Nanobody recognition of a Sphingomonas TonB C-terminal domain-containing protein

The target, a TonB C-terminal domain-containing protein from an unclassified Sphingomonas: MICSMIAPALLAAACAELPPQPVTAGVRLHHWTRTGPLRLRADKVVEDSRCPMNARCIHAGRAIVRVTIRDGRKPRSLDLTLGEPARVGGWTVTLVAVSPEKMAGQQRPPAPYRFAFQVSR

The starting nanobody: QVQLVESGGGLVQAGGSLRLSCAASGRLPLLLVMGWFRQAPGKEREFVAVVHAIGDSTDYAHSVKGRFTISRDNAKNTVYLQMNSLKPEDTAVYYCAVRQLYYGSGRRPYWGQGTQVTVSS

In silico complex, binder last:
């Protein structure tokens, strides 16, 4: 029952105050973190073309983060697109948030990137 | 459904202070980005300040850094903008904005209706 604007309908279960799956937040670039049964490291922001919060864009844009994922075996590298679930082994891994938000008309210094990931079966 | 109510605007002399409030209600997700934007007549809406949901970090437009402070009361789902050392150039309609961290393609922030701030010489 989470908000309906998440791309796959299964992930857009209703506008609940709680997401349907726990979220591992505060993930930094270049740091390993445990995300459910997996260990995950965000390696690089490949693209951040998200529409700024204070702008009107033809398209919403996207954020793409390269990650390395381990489940006790050979590490696997893949690119995760914000809001798009990806299958890794028997698990679904979704990049569900990228901080900071983009703002038009500002010159950084931005806050360092932080990520939130969700893992489900 | 998120509803936003801004308050605290008004008329103030240059050098004075105002505190804006924005209360969010409705079905609120756990991770929210909350911020303030402003629009002067004939100009585009511009970024003022934001509190990011991951890590509670803040960012400011260059023009207000050092004079404005954004803060959040998570218990009340309320964001504040303390505006000190106000200048006539700060005259605008100030808008509260909230974006959910479960960002997917096409998700837009929720906007308040705005509160007028007028700074006289």

The site combines a strand surface, including target A25, V96 to S99 and R114 to A116, with loops bearing target M53, E101 and M103. Residues belong to the nanobody unless marked as the target's, and numbering is sequential along each chain, without an antibody scheme. All structures and binding effects here are predicted, and none is measured. Each trial edits the current lead, initially the starting nanobody, which cannot be placed reliably on the target.

The first trial, Y103P in CDR3, is expected to give a stronger binder. The nanobody now has a credible pose, although the proline makes no consistent contact. It may help by restricting the loop's backbone. This variant becomes the current lead.

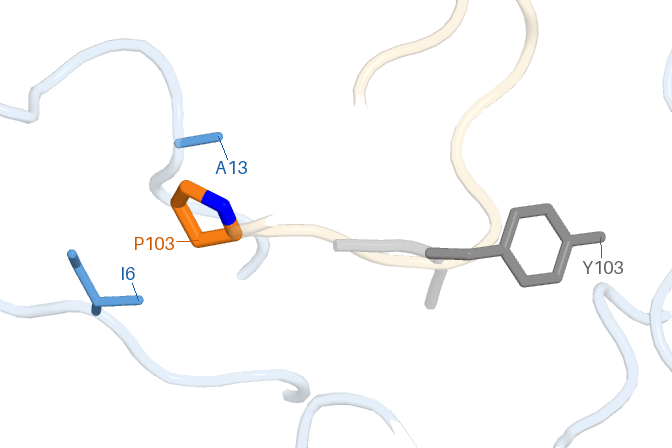
Y103P near target I6 and A13, with the old side chain in gray overlaid on the new pose, the new one in orange and target residues in blue. Only one of the repeated predictions is pictured each time, with dashes for its possible hydrogen bonds; the text goes by what most predictions agree on, which may be fewer bonds.

With A53S in CDR2, the nanobody is expected to be a weaker binder. The alanine has no consistent partner, yet with serine the pose becomes uncertain. No lost contact explains this, and alanine stays.

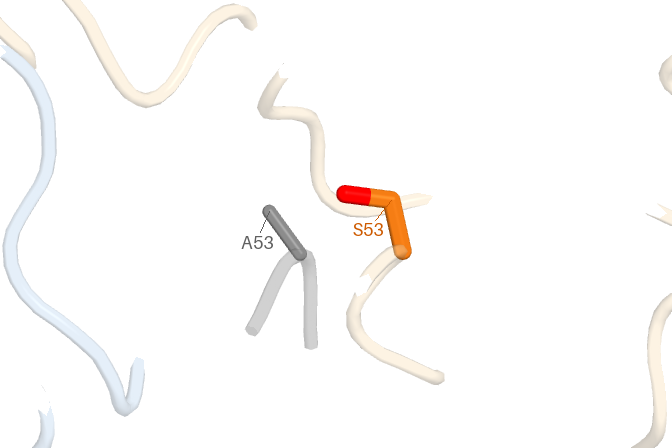
A53S overlaid on the earlier pose, with no target residue near enough to draw.

L101I in CDR3 is expected to make a stronger binder and is carried forward. Leucine rests against target A97, while isoleucine also reaches target E101. The two are equal in size, so the gain probably comes from shape, with the branch moved closer to the backbone.

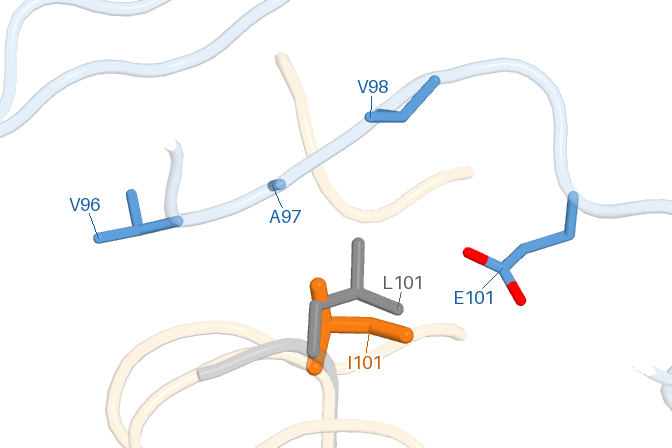
L101I beside target V96, A97, V98 and E101.

The double edit V33A/G106N is expected to yield a stronger binder. In CDR1, valine meets target M53 and E101, and alanine keeps only the latter. CDR3 position 106 grazes target A60 before and after. As the pose shifts, R99 moves from target M53 to target E101, I101 trades target A97 for target L82, L31 picks up target A97, and Y102 leaves target V96. Neither edit can be credited alone, and both enter the current lead.

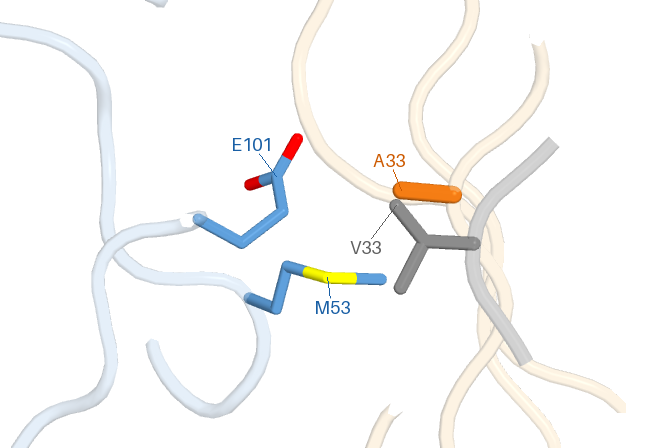
V33A with target M53 and E101.

The N106V variant is expected to be a weaker binder and is set aside. Both side chains only brush target A60, so the contacts offer no explanation. A polar residue may suit this lightly engaged position better than a hydrophobic one.

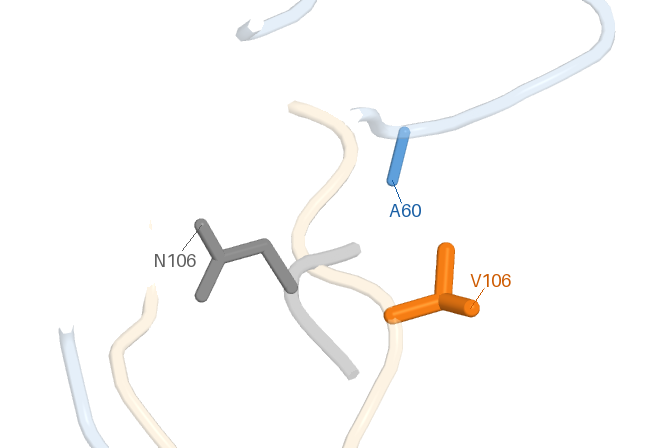
N106V near target A60, with the old binder overlaid on the new pose.

A97V, at the base of CDR3, is expected to produce a much weaker binder. Alanine just reaches target M53, whereas valine presses against it and V50 joins in. More contact need not mean a better fit, and the added bulk may crowd the methionine. Alanine is retained.

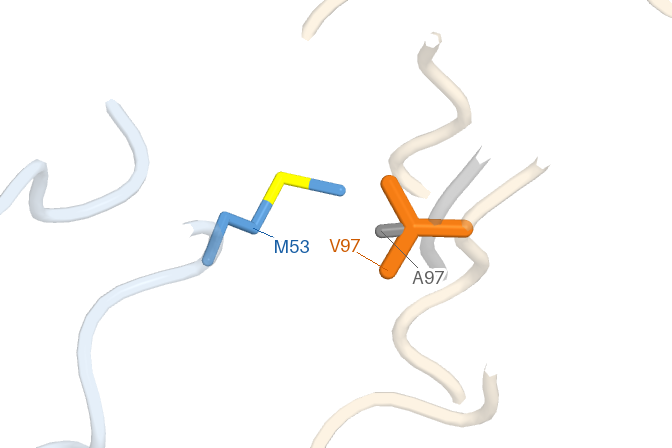
The nanobody's A97V beside target M53.

Together, G35R/A97N are expected to give a weaker binder. Glycine in CDR1 only skims target M53, while arginine lies against it and hydrogen-bonds to its backbone. Position 97 loses its light touch there. In the shifted pose, F37 leaves target M53, N54 and M103, which F47 and D59 take up between them. The rearrangement apparently costs more than it gains, and neither edit is kept.

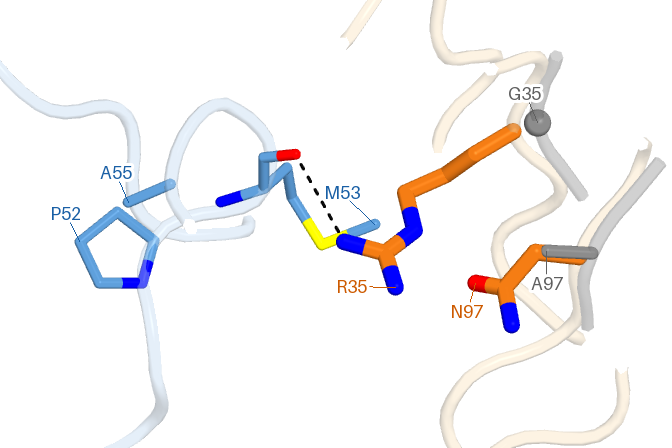
G35R/A97N with target P52, M53 and A55, the old binder overlaid on the new pose.

A much weaker binder is expected from I54V/N106G. I54 in CDR2 nestles among target A25, A97, S99, R114, F115 and A116, and its backbone hydrogen-bonds to target S99. Valine, one carbon smaller, merely grazes target A25 and A116. Position 106 and R108 lose target A60, and V50 loses target M103. The lost isoleucine packing is the likelier cause, though the edits are not separated. Both are dropped.

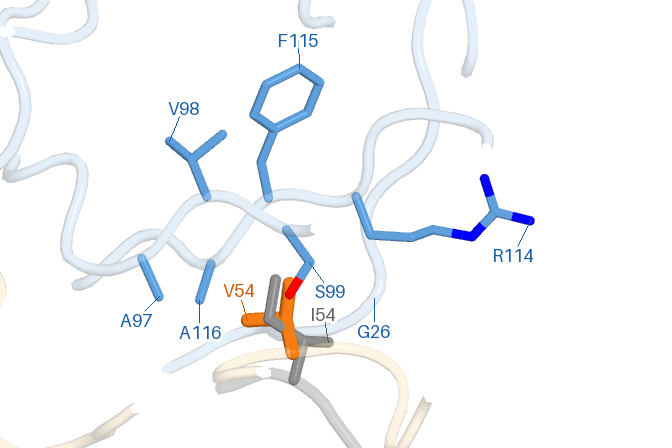
I54V among target G26, A97 to S99 and R114 to A116.

L30T in CDR1 is expected to make a weaker binder. Leucine lies against target V23, a hydrophobic contact that the shorter, more polar threonine does not maintain. A new contact between V50 and target M53 seems not to compensate, and leucine stays.

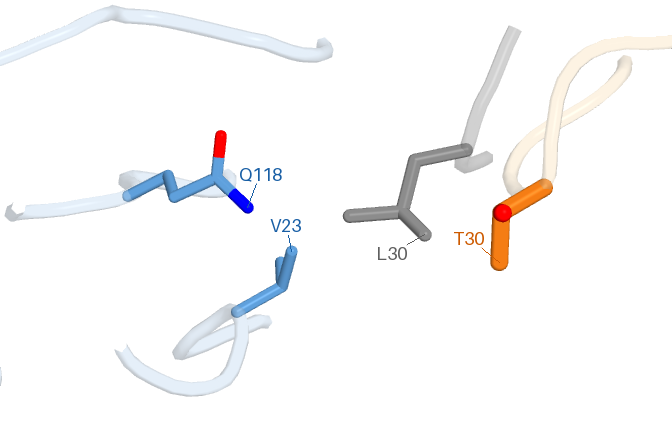
L30T with target V23 and Q118.

With P103T, the design is expected to be a much weaker binder. Proline now brushes target G83 and P85, while threonine has no lasting partner. The pose moves: R99 leaves target E101 for the backbone of target P52 and M53, L31 loses target A97, and F37 loses target M53. Proline is kept, and its advantage over both tyrosine and threonine suggests a role in shaping CDR3.

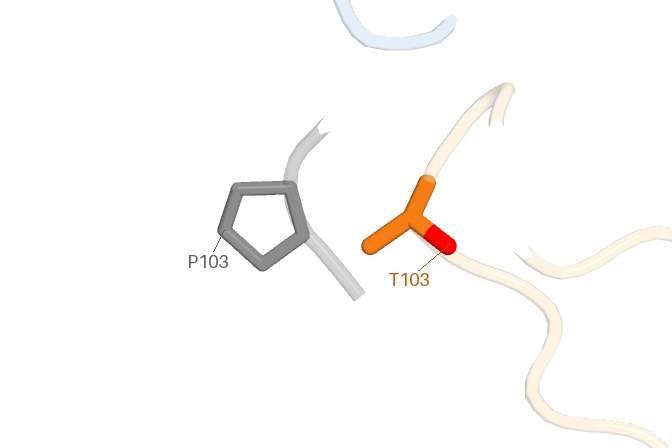
P103T with the old binder overlaid on the new pose and no target residue near enough to draw.

The pair G35L/V50F is expected to give a much weaker binder and is discarded. In the current lead, G35 skims target M53 and V50 in CDR2 rests on target M103. With both enlarged, no reliable pose emerges. Either edit could take up room that the methionines need.

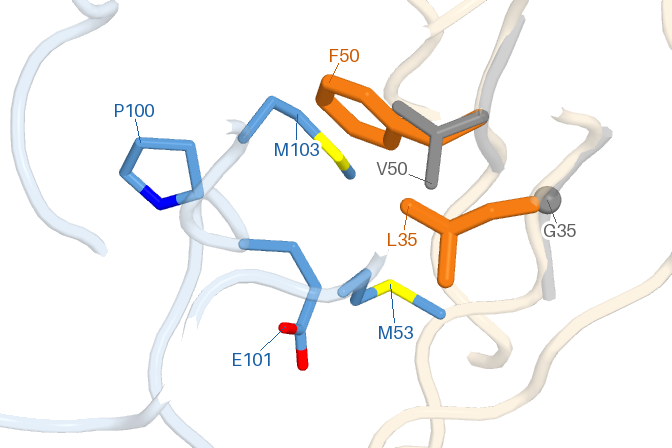
G35L/V50F overlaid on the earlier pose, with target M53, P100, E101 and M103.

Y102P in CDR3 is expected to yield a weaker binder, so tyrosine remains. Both residues only graze target G83, but R108 leaves target A60 and approaches the likewise positive target R56. Consecutive prolines may bend the loop into a less favorable path.

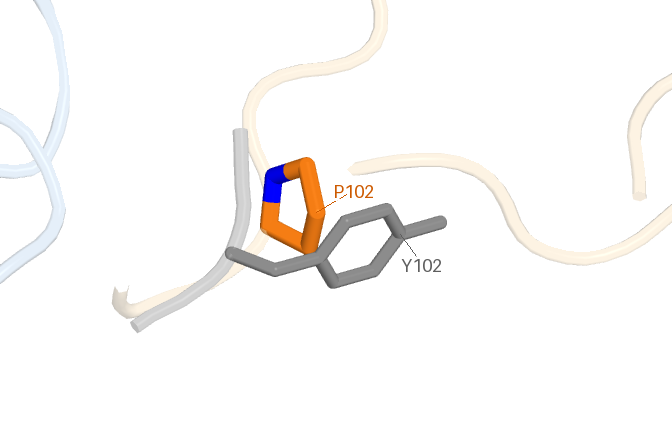
Y102P, with no target residue near enough to draw.

The A53V variant is expected to be a much weaker binder. Alanine now lightly touches target A97 and S99, and valine holds neither. The pose shifts, with I54 exchanging target S99 for target V96, H52 losing target P100 and L31 losing target A97. Together with the serine result, this suggests little tolerance for anything larger than alanine, which stays.

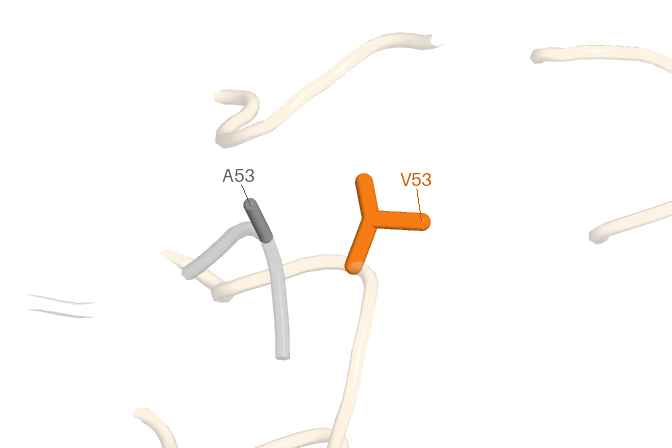
A53V with the old binder overlaid on the new pose and no target residue near enough to draw.

G104N in CDR3 is expected to make a weaker binder and is not kept. A faint contact with target G83 gives way to one with target E84, which explains little. The loop may need glycine's backbone freedom.

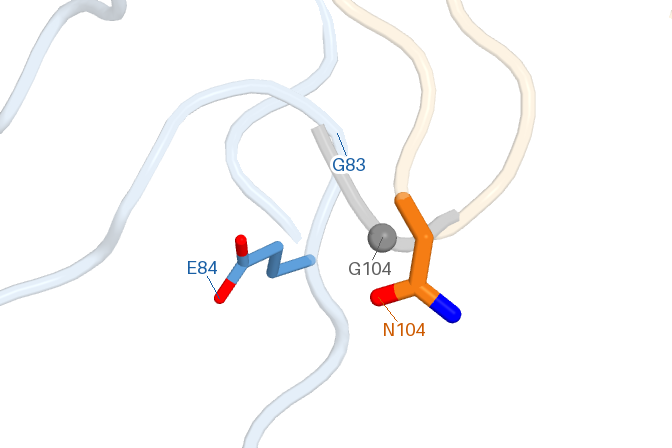
G104N beside target G83 and E84.

With P109T in CDR3, the nanobody is expected to be a stronger binder. Proline sits against target C51 and M53, whereas threonine hydrogen-bonds to the backbone of target M53. In the adjusted pose, R99 bonds to the backbone of target P52, and D59 meets target P110 and bonds to the backbone of target A111. These gains appear to outweigh contacts lost by L31, A33 and F37. The edit joins the current lead.

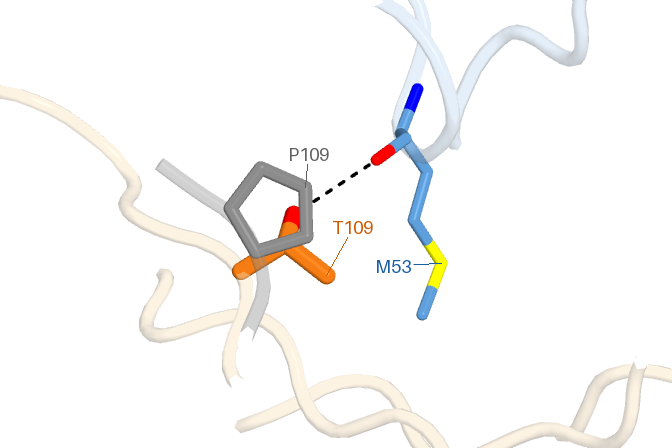
P109T at target M53, with the old binder overlaid on the new pose.

H52N in CDR2 is expected to give a weaker binder. Histidine lies against target P100 and E101 and hydrogen-bonds to the latter's backbone. Asparagine bonds to target S99 instead, and in the altered pose I54 loses its own bond there, along with its packing against target A25 and A97. Histidine, which may help seat I54, is retained.

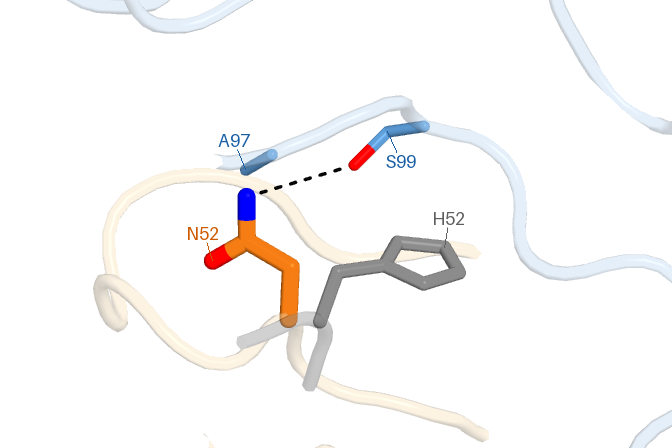
H52N with target A97 and S99, the old binder overlaid on the new pose.

From H52E, a weaker binder is expected. Glutamate preserves histidine's contacts and adds target S99, but brings a negative charge close to target E101. I54 loses its backbone bond, and D59 leaves target P110 and A111 for a salt bridge with target R108. Repulsion plausibly contributes, and the current lead stands.

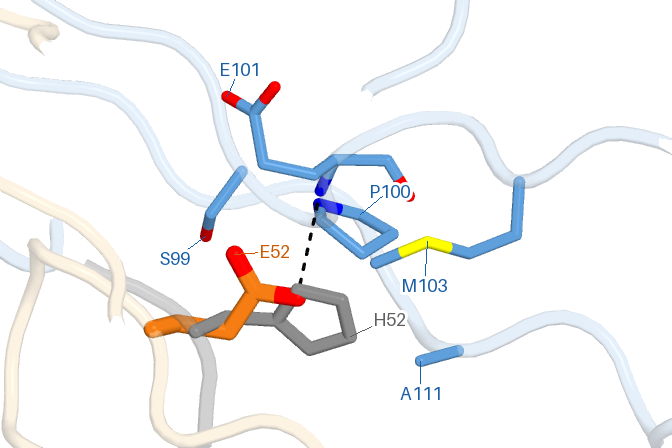
H52E among target S99, P100, E101, M103 and A111.

The best design overall carries V33A/L101I/Y103P/G106N/P109T. It has a confidently predicted interface and is expected to be a much stronger binder than the starting nanobody.

Its sequence: QVQLVESGGGLVQAGGSLRLSCAASGRLPLLLAMGWFRQAPGKEREFVAVVHAIGDSTDYAHSVKGRFTISRDNAKNTVYLQMNSLKPEDTAVYYCAVRQIYPGSNRRTYWGQGTQVTVSS

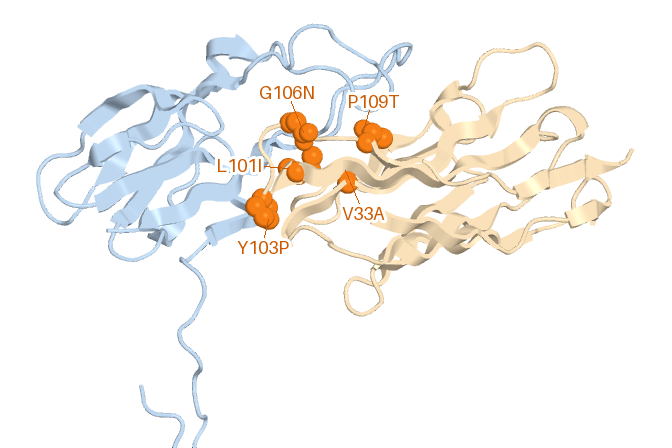
The final complex, with the target in pale blue, the nanobody in pale orange and side chains that differ from the start as orange spheres.

Against this target, the predictions favor a closely fitted CDR2: isoleucine at 54 on the strand surface, a small alanine at 53, and histidine at 52 to reach the backbone of target E101 without a negative charge. Around target M53 and M103, they favor compact A33, G35, V50 and A97, with aromatic F37 and F47 against the latter methionine.

In CDR3, they favor isoleucine at 101, tyrosine at 102 against target V23 and V96, a proline and glycine at 103 and 104 that probably shape the loop, and a hydrogen-bonding threonine at 109. Positive R99 and R107 form modelled salt bridges with target E101, though no trial tests them. The predictions argue against adding bulk near the methionines, shortening the hydrophobic side chains at 30 and 54, and placing an acid beside target E101.